Biochemist: The target is a TonB C-terminal domain-containing protein from Acidihalobacter ferrooxydans, possibly just one domain of it. What is the site like?

Structural biologist: It spans a helix, several strands and nearby loops. The structures and outcomes here all come from computation, with nothing measured.

Biochemist: The target sequence is: MPGVIQQERAHRVAMYMREVDGILGHSLRIQRVQDEAAKMKEAGHPVPLSTGWCDAVAVVRYDGKVVGVRDTQCASQELESEMRRAIMNASPLPPPPLIDHKEAYVYVRLYAPVATPGVDGN

The binder, a nanobody numbered sequentially along its chain, starts as: EVQLVESGGGLVQPGGSLRLSCTASGMIYFNNLMGWYRQAPGNQRELAATISEYGIPYYADSVKGRFTISRDKNTVYLQMNSLKPEDTAVYYCHLREVPYTEGAKHYWGQGTQVTVSS

This is the structural model for those sequences.
Amino acid sequence: MPGVIQQERAHRVAMYMREVDGILGHSLRIQRVQDEAAKMKEAGHPVPLSTGWCDAVAVVRYDGKVVGVRDTQCASQELESEMRRAIMNASPLPPPPLIDHKEAYVYVRLYAPVATPGVDGN
Amino acid sequence: EVQLVESGGGLVQPGGSLRLSCTASGMIYFNNLMGWYRQAPGNQRELAATISEYGIPYYADSVKGRFTISRDKNTVYLQMNSLKPEDTAVYYCHLREVPYTEGAKHYWGQGTQVTVSS
Repeated sequence: MPGVIQQERAHRVAMYMREVDGILGHSLRIQRVQDEAAKMKEAGHPVPLSTGWCDAVAVVRYDGKVVGVRDTQCASQELESEMRRAIMNASPLPPPPLIDHKEAYVYVRLYAPVATPGVDGN
Repeated sequence: EVQLVESGGGLVQPGGSLRLSCTASGMIYFNNLMGWYRQAPGNQRELAATISEYGIPYYADSVKGRFTISRDKNTVYLQMNSLKPEDTAVYYCHLREVPYTEGAKHYWGQGTQVTVSS
């Protein structure tokens, strides 16, 4: 019985992380459209955005509020800034499961530009 | 607790190659990155390469195209080709994991010296 309970708890966390991954992917796509437009306005011509993998940790309060972004590691500093903004702008996220008046540390790994959900390279 | 043991450093001539390895032991959380940071005398420790448990690598610009990181379970390898004197540093194996309720935990090896000199 304890092993079944631990598997169910791990499954709930995994499903939450997959849901958050989709939400943050969408937020990053929006952020990159905005950033591309801002760079074009400032430069007076199109300026390509950085591409590549990005890892981060979203700090999510029990009620879903994003209270921080930690350990951002991306293909470039530009992409790190975009990722941080995309995560903060996605607040509030769905409330993290198994959190009682604490914070969850949600690992996020996304490729920019954002791929179709569920495709390798997430 | 997690322990990291690296090996494979040494002295090589410019243009030479070395292969570093690092094995992590202990209880390791499934959301982790392993990799290599390096520190030359007088400099801050900087990222060289990382790789996820799913095999997705990241490289610092200074090593792209010359270094290749790979991973087999809890052992990570760094193949360093076309070595330059500026690659001279102590190379530290690194593991980062992110337990859901505890946040990021960082683990470091003792370091292995890489010296590129004629």

The first candidate has aspartate in place of the binder's Asn31, in CDR1. Gain, loss or neutral?

Structural biologist: The starting design has no reliable pose, so Asn31 has no known partner. A predicted loss. The variant is just as unsettled, so contacts offer no explanation.

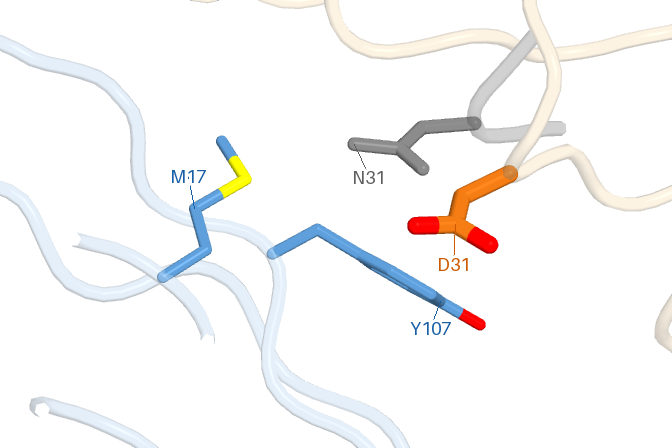
Aspartate in place of Asn31 near target Met17 and Tyr107, with the old side chain gray, the new one orange and target residues blue. Throughout, dashed lines are the polar contacts of just the one model drawn; the discussion ignores those that don't recur across predictions.

Biochemist: Does arginine in place of Tyr54, in CDR2 and likewise without known contacts, cost affinity?

Structural biologist: No, predicted affinity rises, and this becomes the running best. Arg54 only grazes the target's Arg109, a like charge, which hardly explains the gain.

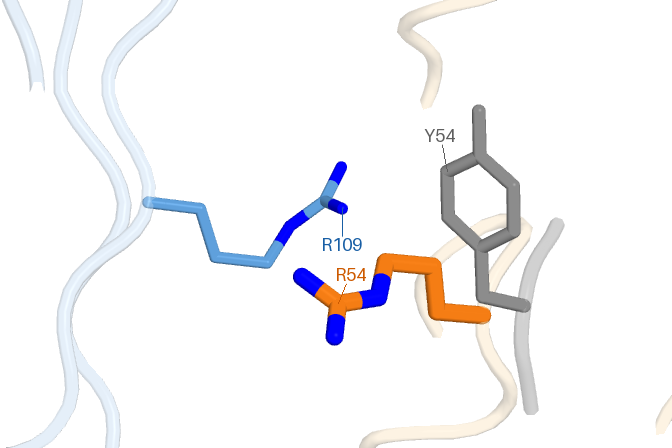
Arginine in place of Tyr54, beside target Arg109.

Biochemist: Thr101, in CDR3, brushes the target's Ile99, Glu103 and Tyr105. Does alanine in its place make the binder stick better?

Structural biologist: No, predicted binding worsens, and the pose becomes uncertain. Threonine's shape may help seat the loop.

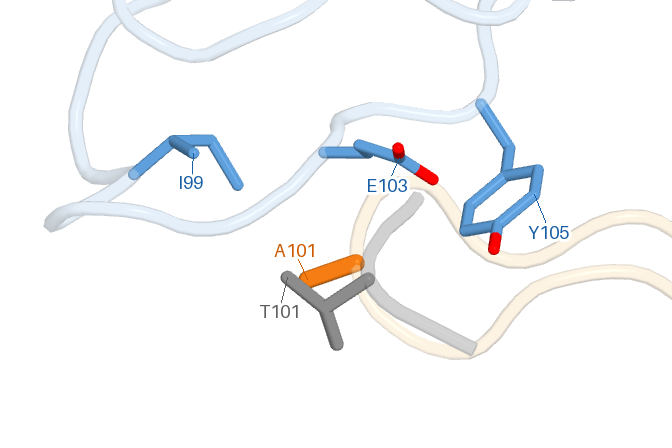
Alanine in place of Thr101, with target Ile99, Glu103 and Tyr105.

Biochemist: How would you label lysine in place of Asn31, which rests on target Tyr107, plus glutamine in place of Gly103, which skims target Tyr105?

Structural biologist: A predicted loss, with no dependable pose. Either substitution could be responsible.

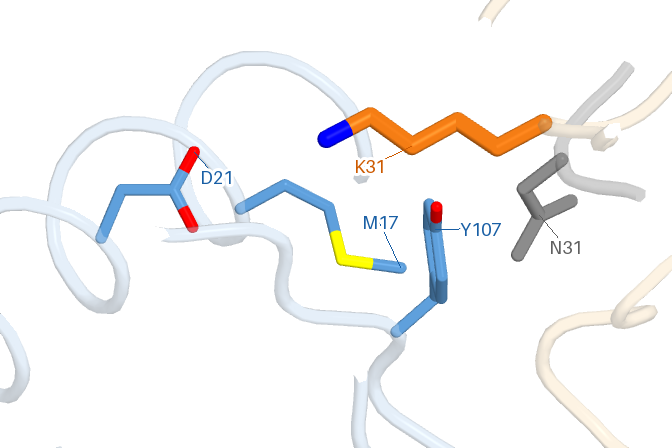
Lysine in place of Asn31, with target Met17, Asp21 and Tyr107.

Biochemist: Glu102 also skims target Tyr105. Is affinity lost with lysine in its place?

Structural biologist: Yes, in the prediction. Lys102 keeps that light touch, while the binder's Tyr58 shifts its packing from target Asp55 to Ala75. Reversing the charge may disturb how the binder sits.

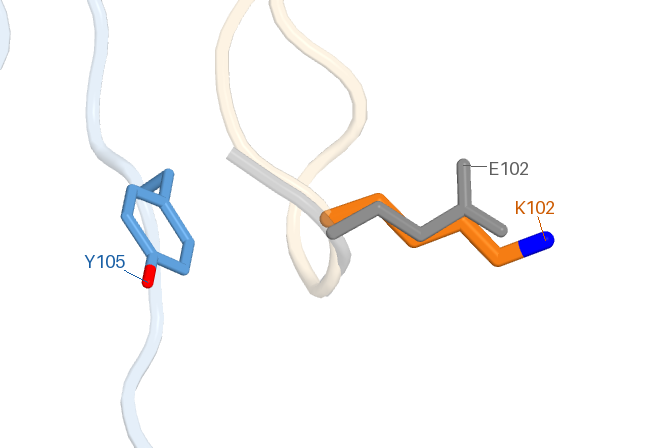
Lysine in place of Glu102, beside target Tyr105.

Biochemist: Next come tyrosine in place of Arg54, proline in place of Tyr58 and alanine in place of Gly103. Tyr58 lies against target Trp53, Asp55 and Gln73, hydrogen bonding to Asp55 and Gln73's backbone. Any tighter?

Structural biologist: No, predicted binding is far worse, with no settled pose. Proline cannot supply tyrosine's ring or hydroxyl, a plausible cost, though the substitution at 54 also undoes the earlier gain.

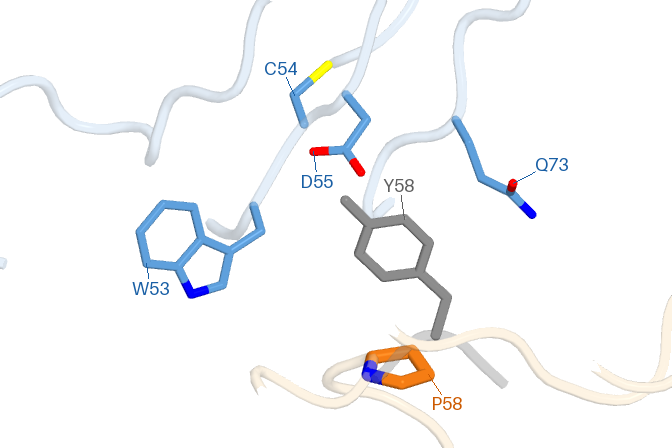
Proline in place of Tyr58, laid onto the earlier pose, with target Trp53, Asp55 and Gln73.

Biochemist: What is your call on arginine in place of Leu33, phenylalanine in place of Tyr100 and aspartate in place of His106?

Structural biologist: Leu33 grazes target Asp55 and Tyr107, and His106 has no steady partner. Tyr100 nestles among target Val13, Met17, Pro97, Ile99 and Ala104, hydrogen bonding to Pro97's backbone.

A large predicted gain, and all three enter the running best. Arg33 stacks against target Trp53, forms a salt bridge with Asp55 and hydrogen bonds to Gln73 and Tyr107. Phe100 trades Met17 and the Pro97 hydrogen bond for Tyr16 and Pro96, keeping a backbone bond to Tyr105. Asp106 just brushes Gln73. Charge pairing and a nonpolar ring in a greasy pocket both look apt, but the credit cannot be divided.

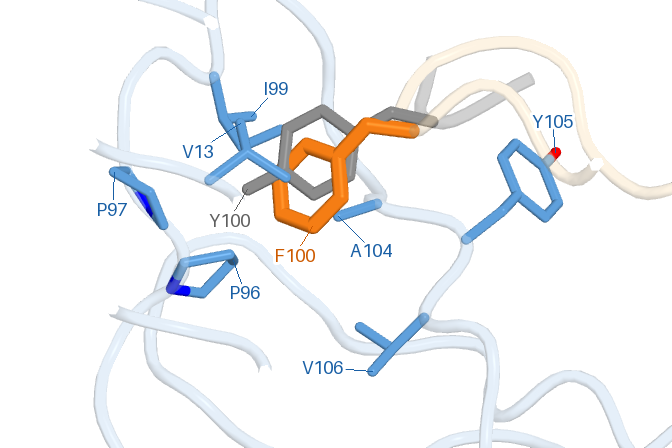
Phenylalanine in place of Tyr100, among target Val13, Pro96, Pro97, Ile99 and Ala104.

Biochemist: Phe30 lies on the target helix at Val13 and Ala14, and Arg54 sits near target Arg18 and Arg109. Does tyrosine in place of both lose affinity?

Structural biologist: Yes, predicted affinity falls sharply. Tyr54 packs against Arg109, but Tyr30 finds no steady contact, and the binder's Arg33 loses its salt bridge. A hydroxyl may suit that nonpolar helix patch poorly, though Arg54 is gone too.

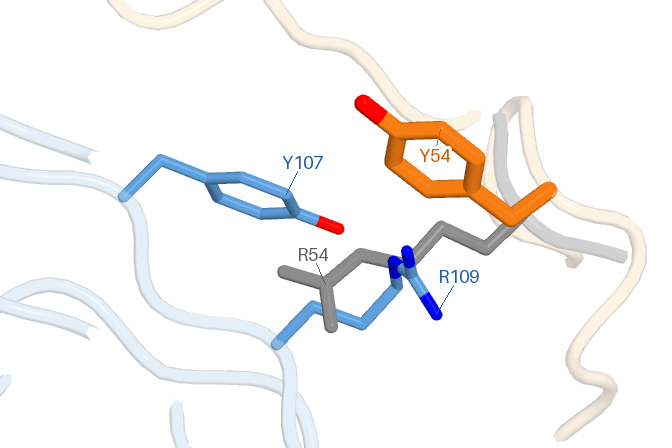
Tyrosine in place of Arg54, the old binder laid onto the new pose, with target Tyr107 and Arg109.

Biochemist: Glu53 forms a salt bridge with target Arg109, and Thr101 now rests on target His101. Do aspartate in place of Glu53 and isoleucine in place of Thr101 improve binding?

Structural biologist: No, it is predicted to be much worse. Asp53 keeps the bridge, but Ile101 makes only glancing contacts, and the binder's Phe30 and Arg33 slip off target Val13 and Trp53. The shorter acid or the bulkier loop residue may shift the binder.

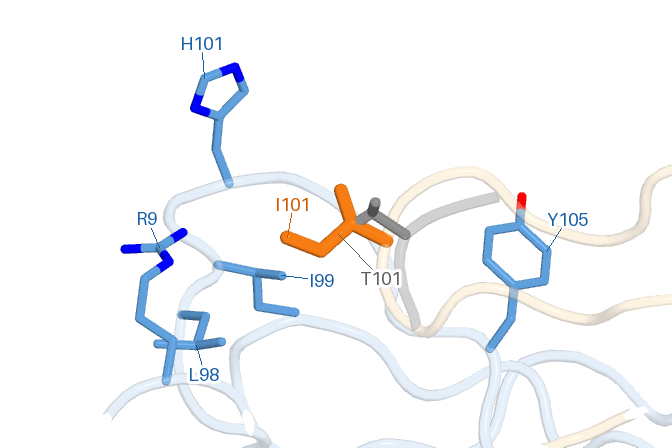
Isoleucine in place of Thr101, with target Arg9, Leu98, Ile99, His101 and Tyr105.

Biochemist: Isoleucine in place of Glu102, still only skimming target Tyr105: gain, loss or neutral?

Structural biologist: A large predicted loss, leaving the pose uncertain. So faint a contact cannot explain it. Lysine also did worse here, so the acid itself may matter.

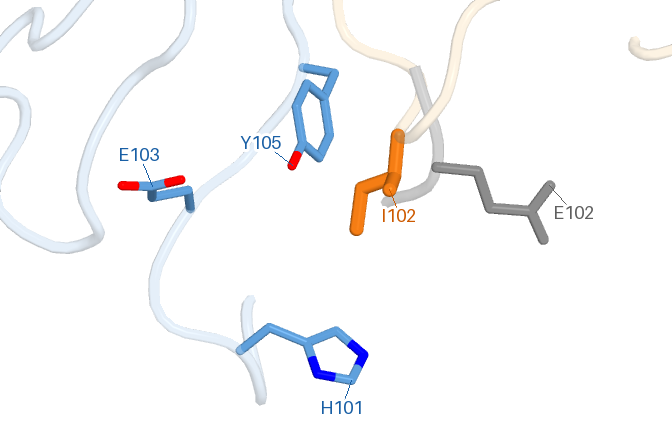
Isoleucine in place of Glu102, laid onto the earlier pose, with target His101, Glu103 and Tyr105.

Biochemist: Asn31 rests on target Tyr107, and Ser52 grazes target Arg109. Does affinity drop with methionine in place of Asn31 and aspartate in place of Ser52?

Structural biologist: No, predicted affinity improves, and both join the running best. Met31 reaches target Met17 as well as Tyr107, while Asp52 joins the binder's Glu53 in pairing with Arg109. A flexible nonpolar chain and an extra acid plausibly suit those partners, though neither is tested alone.

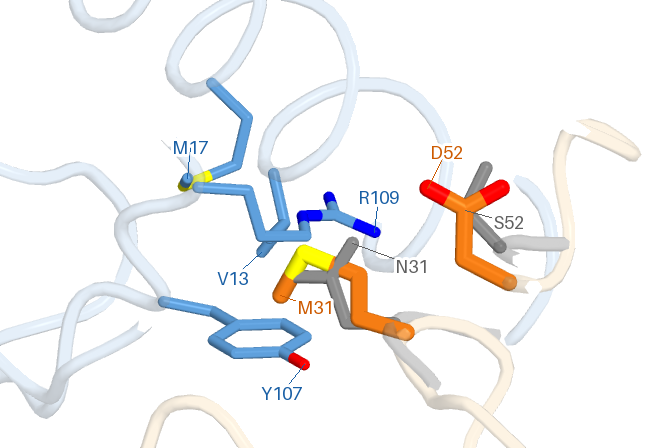
Methionine in place of Asn31 and aspartate in place of Ser52, with target Val13, Met17, Tyr107 and Arg109.

Biochemist: Arg54 still neighbours target Arg109, and Gly103 skims target Tyr105. Does the binder hold better with tyrosine in place of Arg54 and alanine in place of Gly103?

Structural biologist: No, far worse in the prediction, with no reliable pose. Removing a like charge might seem helpful, but the earlier comparison favored arginine, and the loop may need glycine's flexibility.

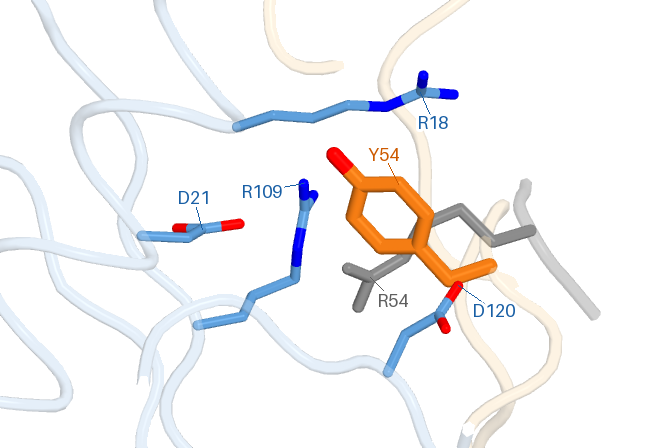
Tyrosine in place of Arg54, with target Arg18, Asp21, Arg109 and Asp120.

Biochemist: How do you label aspartate in place of Met31, tyrosine in place of Glu53 and phenylalanine in place of Gly103, whose contacts we have just covered?

Structural biologist: A heavy predicted loss, and the pose is unresolved. Giving up nonpolar packing, a salt bridge and loop flexibility could each contribute.

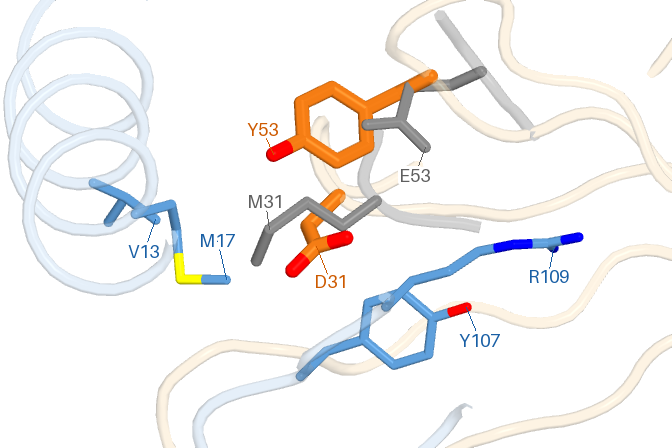
Aspartate in place of Met31 and tyrosine in place of Glu53, with target Val13, Met17, Tyr107 and Arg109.

Biochemist: Is affinity lost with aspartate in place of Met31, leaving target Met17 and Tyr107 a different neighbour, plus asparagine in place of Glu97, which has no steady partner?

Structural biologist: Yes, predicted affinity falls. Asp31 keeps Met17, touches Arg109 and bridges to target Arg18, but leaves Tyr107, and the binder's Phe30 loses Ala10 and Val13. Asn97 stays unpartnered. The new bridge may not repay the lost packing.

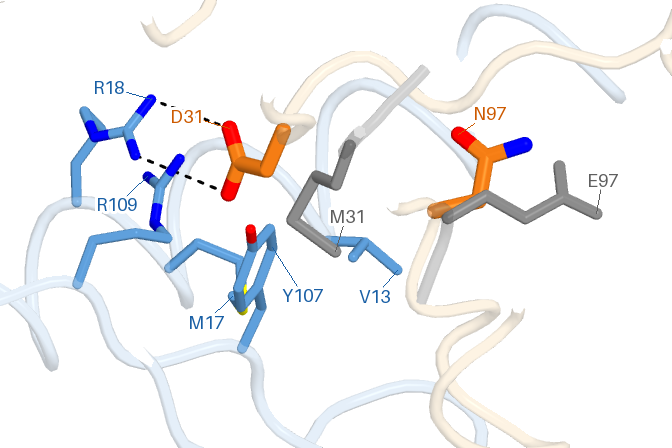
Aspartate in place of Met31 and asparagine in place of Glu97, with target Met17, Arg18, Tyr107 and Arg109.

Biochemist: Val98 sits against target Val57 and, like Met31, Tyr107. Do tryptophan in place of Met31 and glutamine in place of Val98 strengthen binding?

Structural biologist: No, predicted binding is far weaker, without a dependable pose. Tryptophan may be too bulky, or glutamine too polar, for this patch.

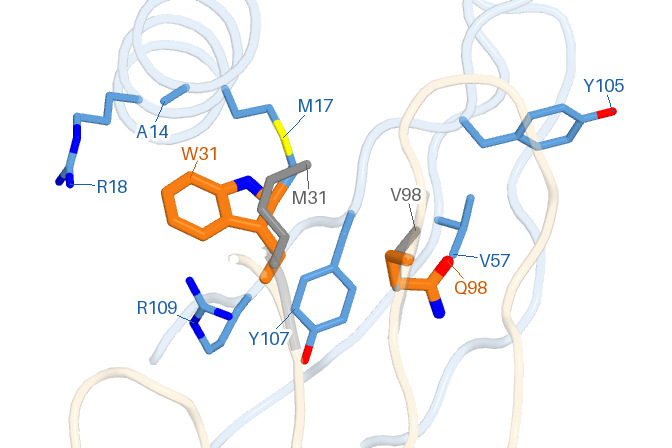
Tryptophan in place of Met31 and glutamine in place of Val98, with target Met17, Val57, Tyr105 and Tyr107.

Biochemist: Thr50 brushes target Trp53, and Asp106 target Gln73. What is the verdict on proline in place of Thr50 with tyrosine in place of Asp106?

Structural biologist: A predicted loss. Pro50 has no steady contact. Tyr106 packs and hydrogen bonds with target Asp71, but the binder's Ala104 loses Asp71 and its Arg96 comes off Gln73. Tyrosine may displace its neighbours, or proline may distort the strand.

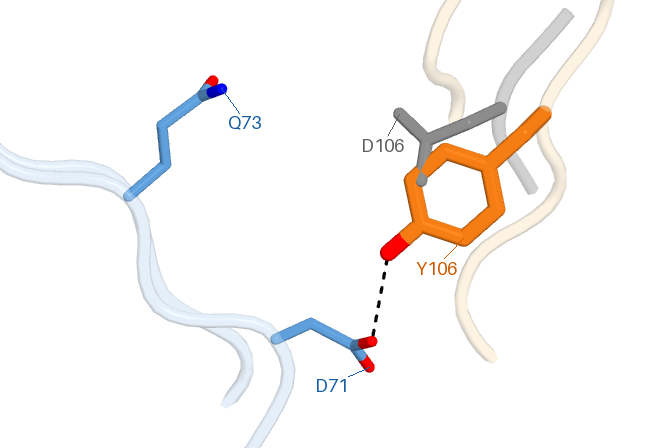
Tyrosine in place of Asp106, with target Asp71 and Gln73.

Biochemist: Tyr58 now lies against target Trp53 and Tyr111. Do serine in place of Tyr58, tryptophan in place of Arg54 and isoleucine in place of Gly103 cost affinity?

Structural biologist: Yes, a great deal in the prediction, and no pose is convincing. Serine probably cannot replace the aromatic packing, but the other substitutions may hurt too.

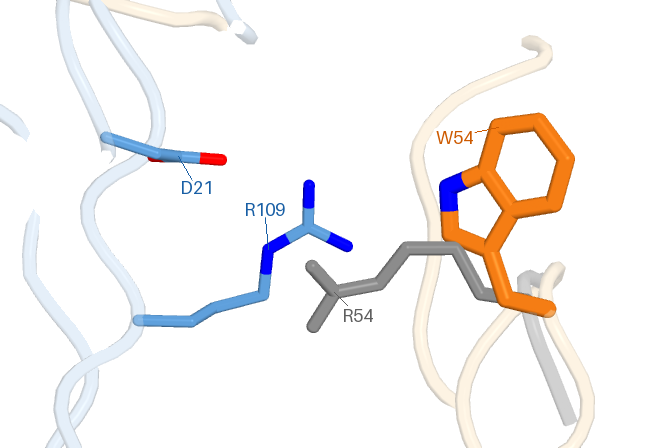
Tryptophan in place of Arg54, laid onto the earlier pose, with target Asp21 and Arg109.

Biochemist: Does the binder stick better with leucine in place of Phe30 and glutamate in place of both Arg33 and Arg96?

Structural biologist: Phe30 covers target Ala10, Val13 and Ala14. Both arginines bridge to target Asp55, and Arg96 also hydrogen bonds to Asp71's backbone. No, predicted binding is far worse, with no settled pose. Glutamates facing Asp55 would likely turn attraction into repulsion, while leucine's share is unknown.

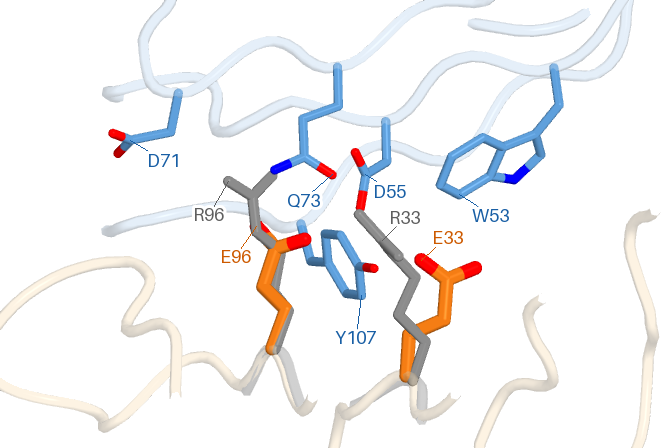
Glutamate in place of Arg96 and Arg33, laid onto the earlier pose, with target Trp53, Asp55, Asp71, Gln73 and Tyr107.

Biochemist: Phe100 fills its pocket, while Glu102 and Gly103 skim target Tyr105. Gain, loss or neutral for asparagine in place of Phe100, tryptophan in place of Glu102 and alanine in place of Gly103?

Structural biologist: A large predicted loss, with the pose uncertain. Small, polar asparagine probably leaves the pocket underfilled, though replacing Glu102 is costly even alone.

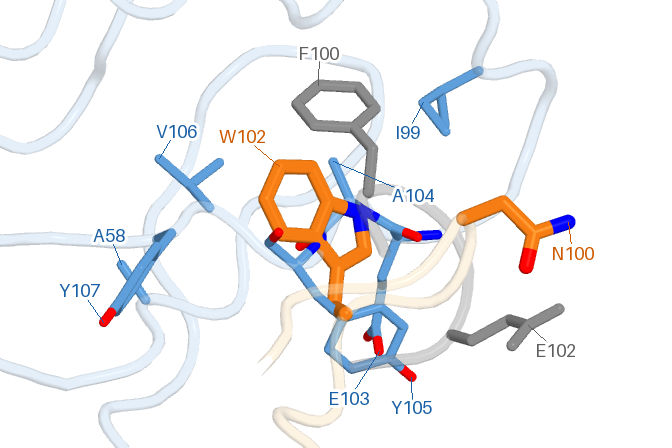
Asparagine in place of Phe100 and tryptophan in place of Glu102, laid onto the earlier pose, with target Ile99, Glu103, Ala104 and Tyr105.

Biochemist: Which design is best overall?

Structural biologist: The one carrying Met31, Arg33, Asp52, Arg54, Phe100 and Asp106. It is predicted to bind far better than the start, with a well-defined interface.

Its sequence is: EVQLVESGGGLVQPGGSLRLSCTASGMIYFMNRMGWYRQAPGNQRELAATIDERGIPYYADSVKGRFTISRDKNTVYLQMNSLKPEDTAVYYCHLREVPFTEGAKDYWGQGTQVTVSS

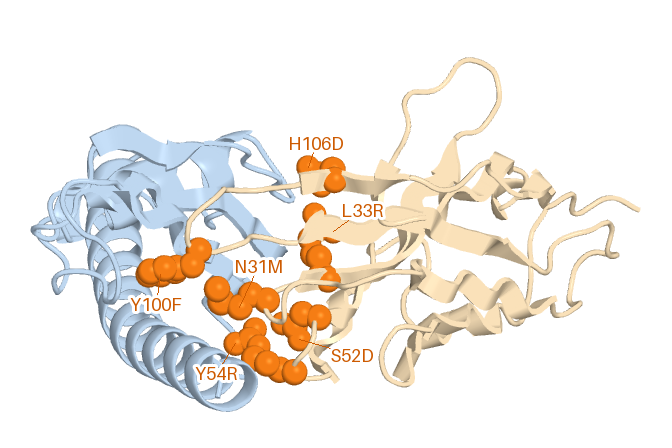
The whole final complex, target pale blue and binder pale orange, with side chains that differ from the start as orange spheres.

Biochemist: So what does this target want from a binder?

Structural biologist: The predictions favor nonpolar packing alongside matched charges, though most positions were changed only in combination. Phe30 and Met31 cover the target helix, Val98 meets target Val57 and Tyr107, and Phe100 fills the pocket by target Pro96, Pro97 and Ile99. Tyr58 and framework Leu47 lie against target Trp53, while framework Tyr37 hydrogen bonds to target Gln73. Arginines at 33 and 96 pair with target Asp55, and acids at 52 and 53 with target Arg109.

They also favor keeping Arg54, Thr101 and Glu102, for reasons the contacts leave unclear. They weigh against acids facing Asp55, charges at 31, polar replacements at the nonpolar anchors and, less certainly, anything larger than glycine at 103.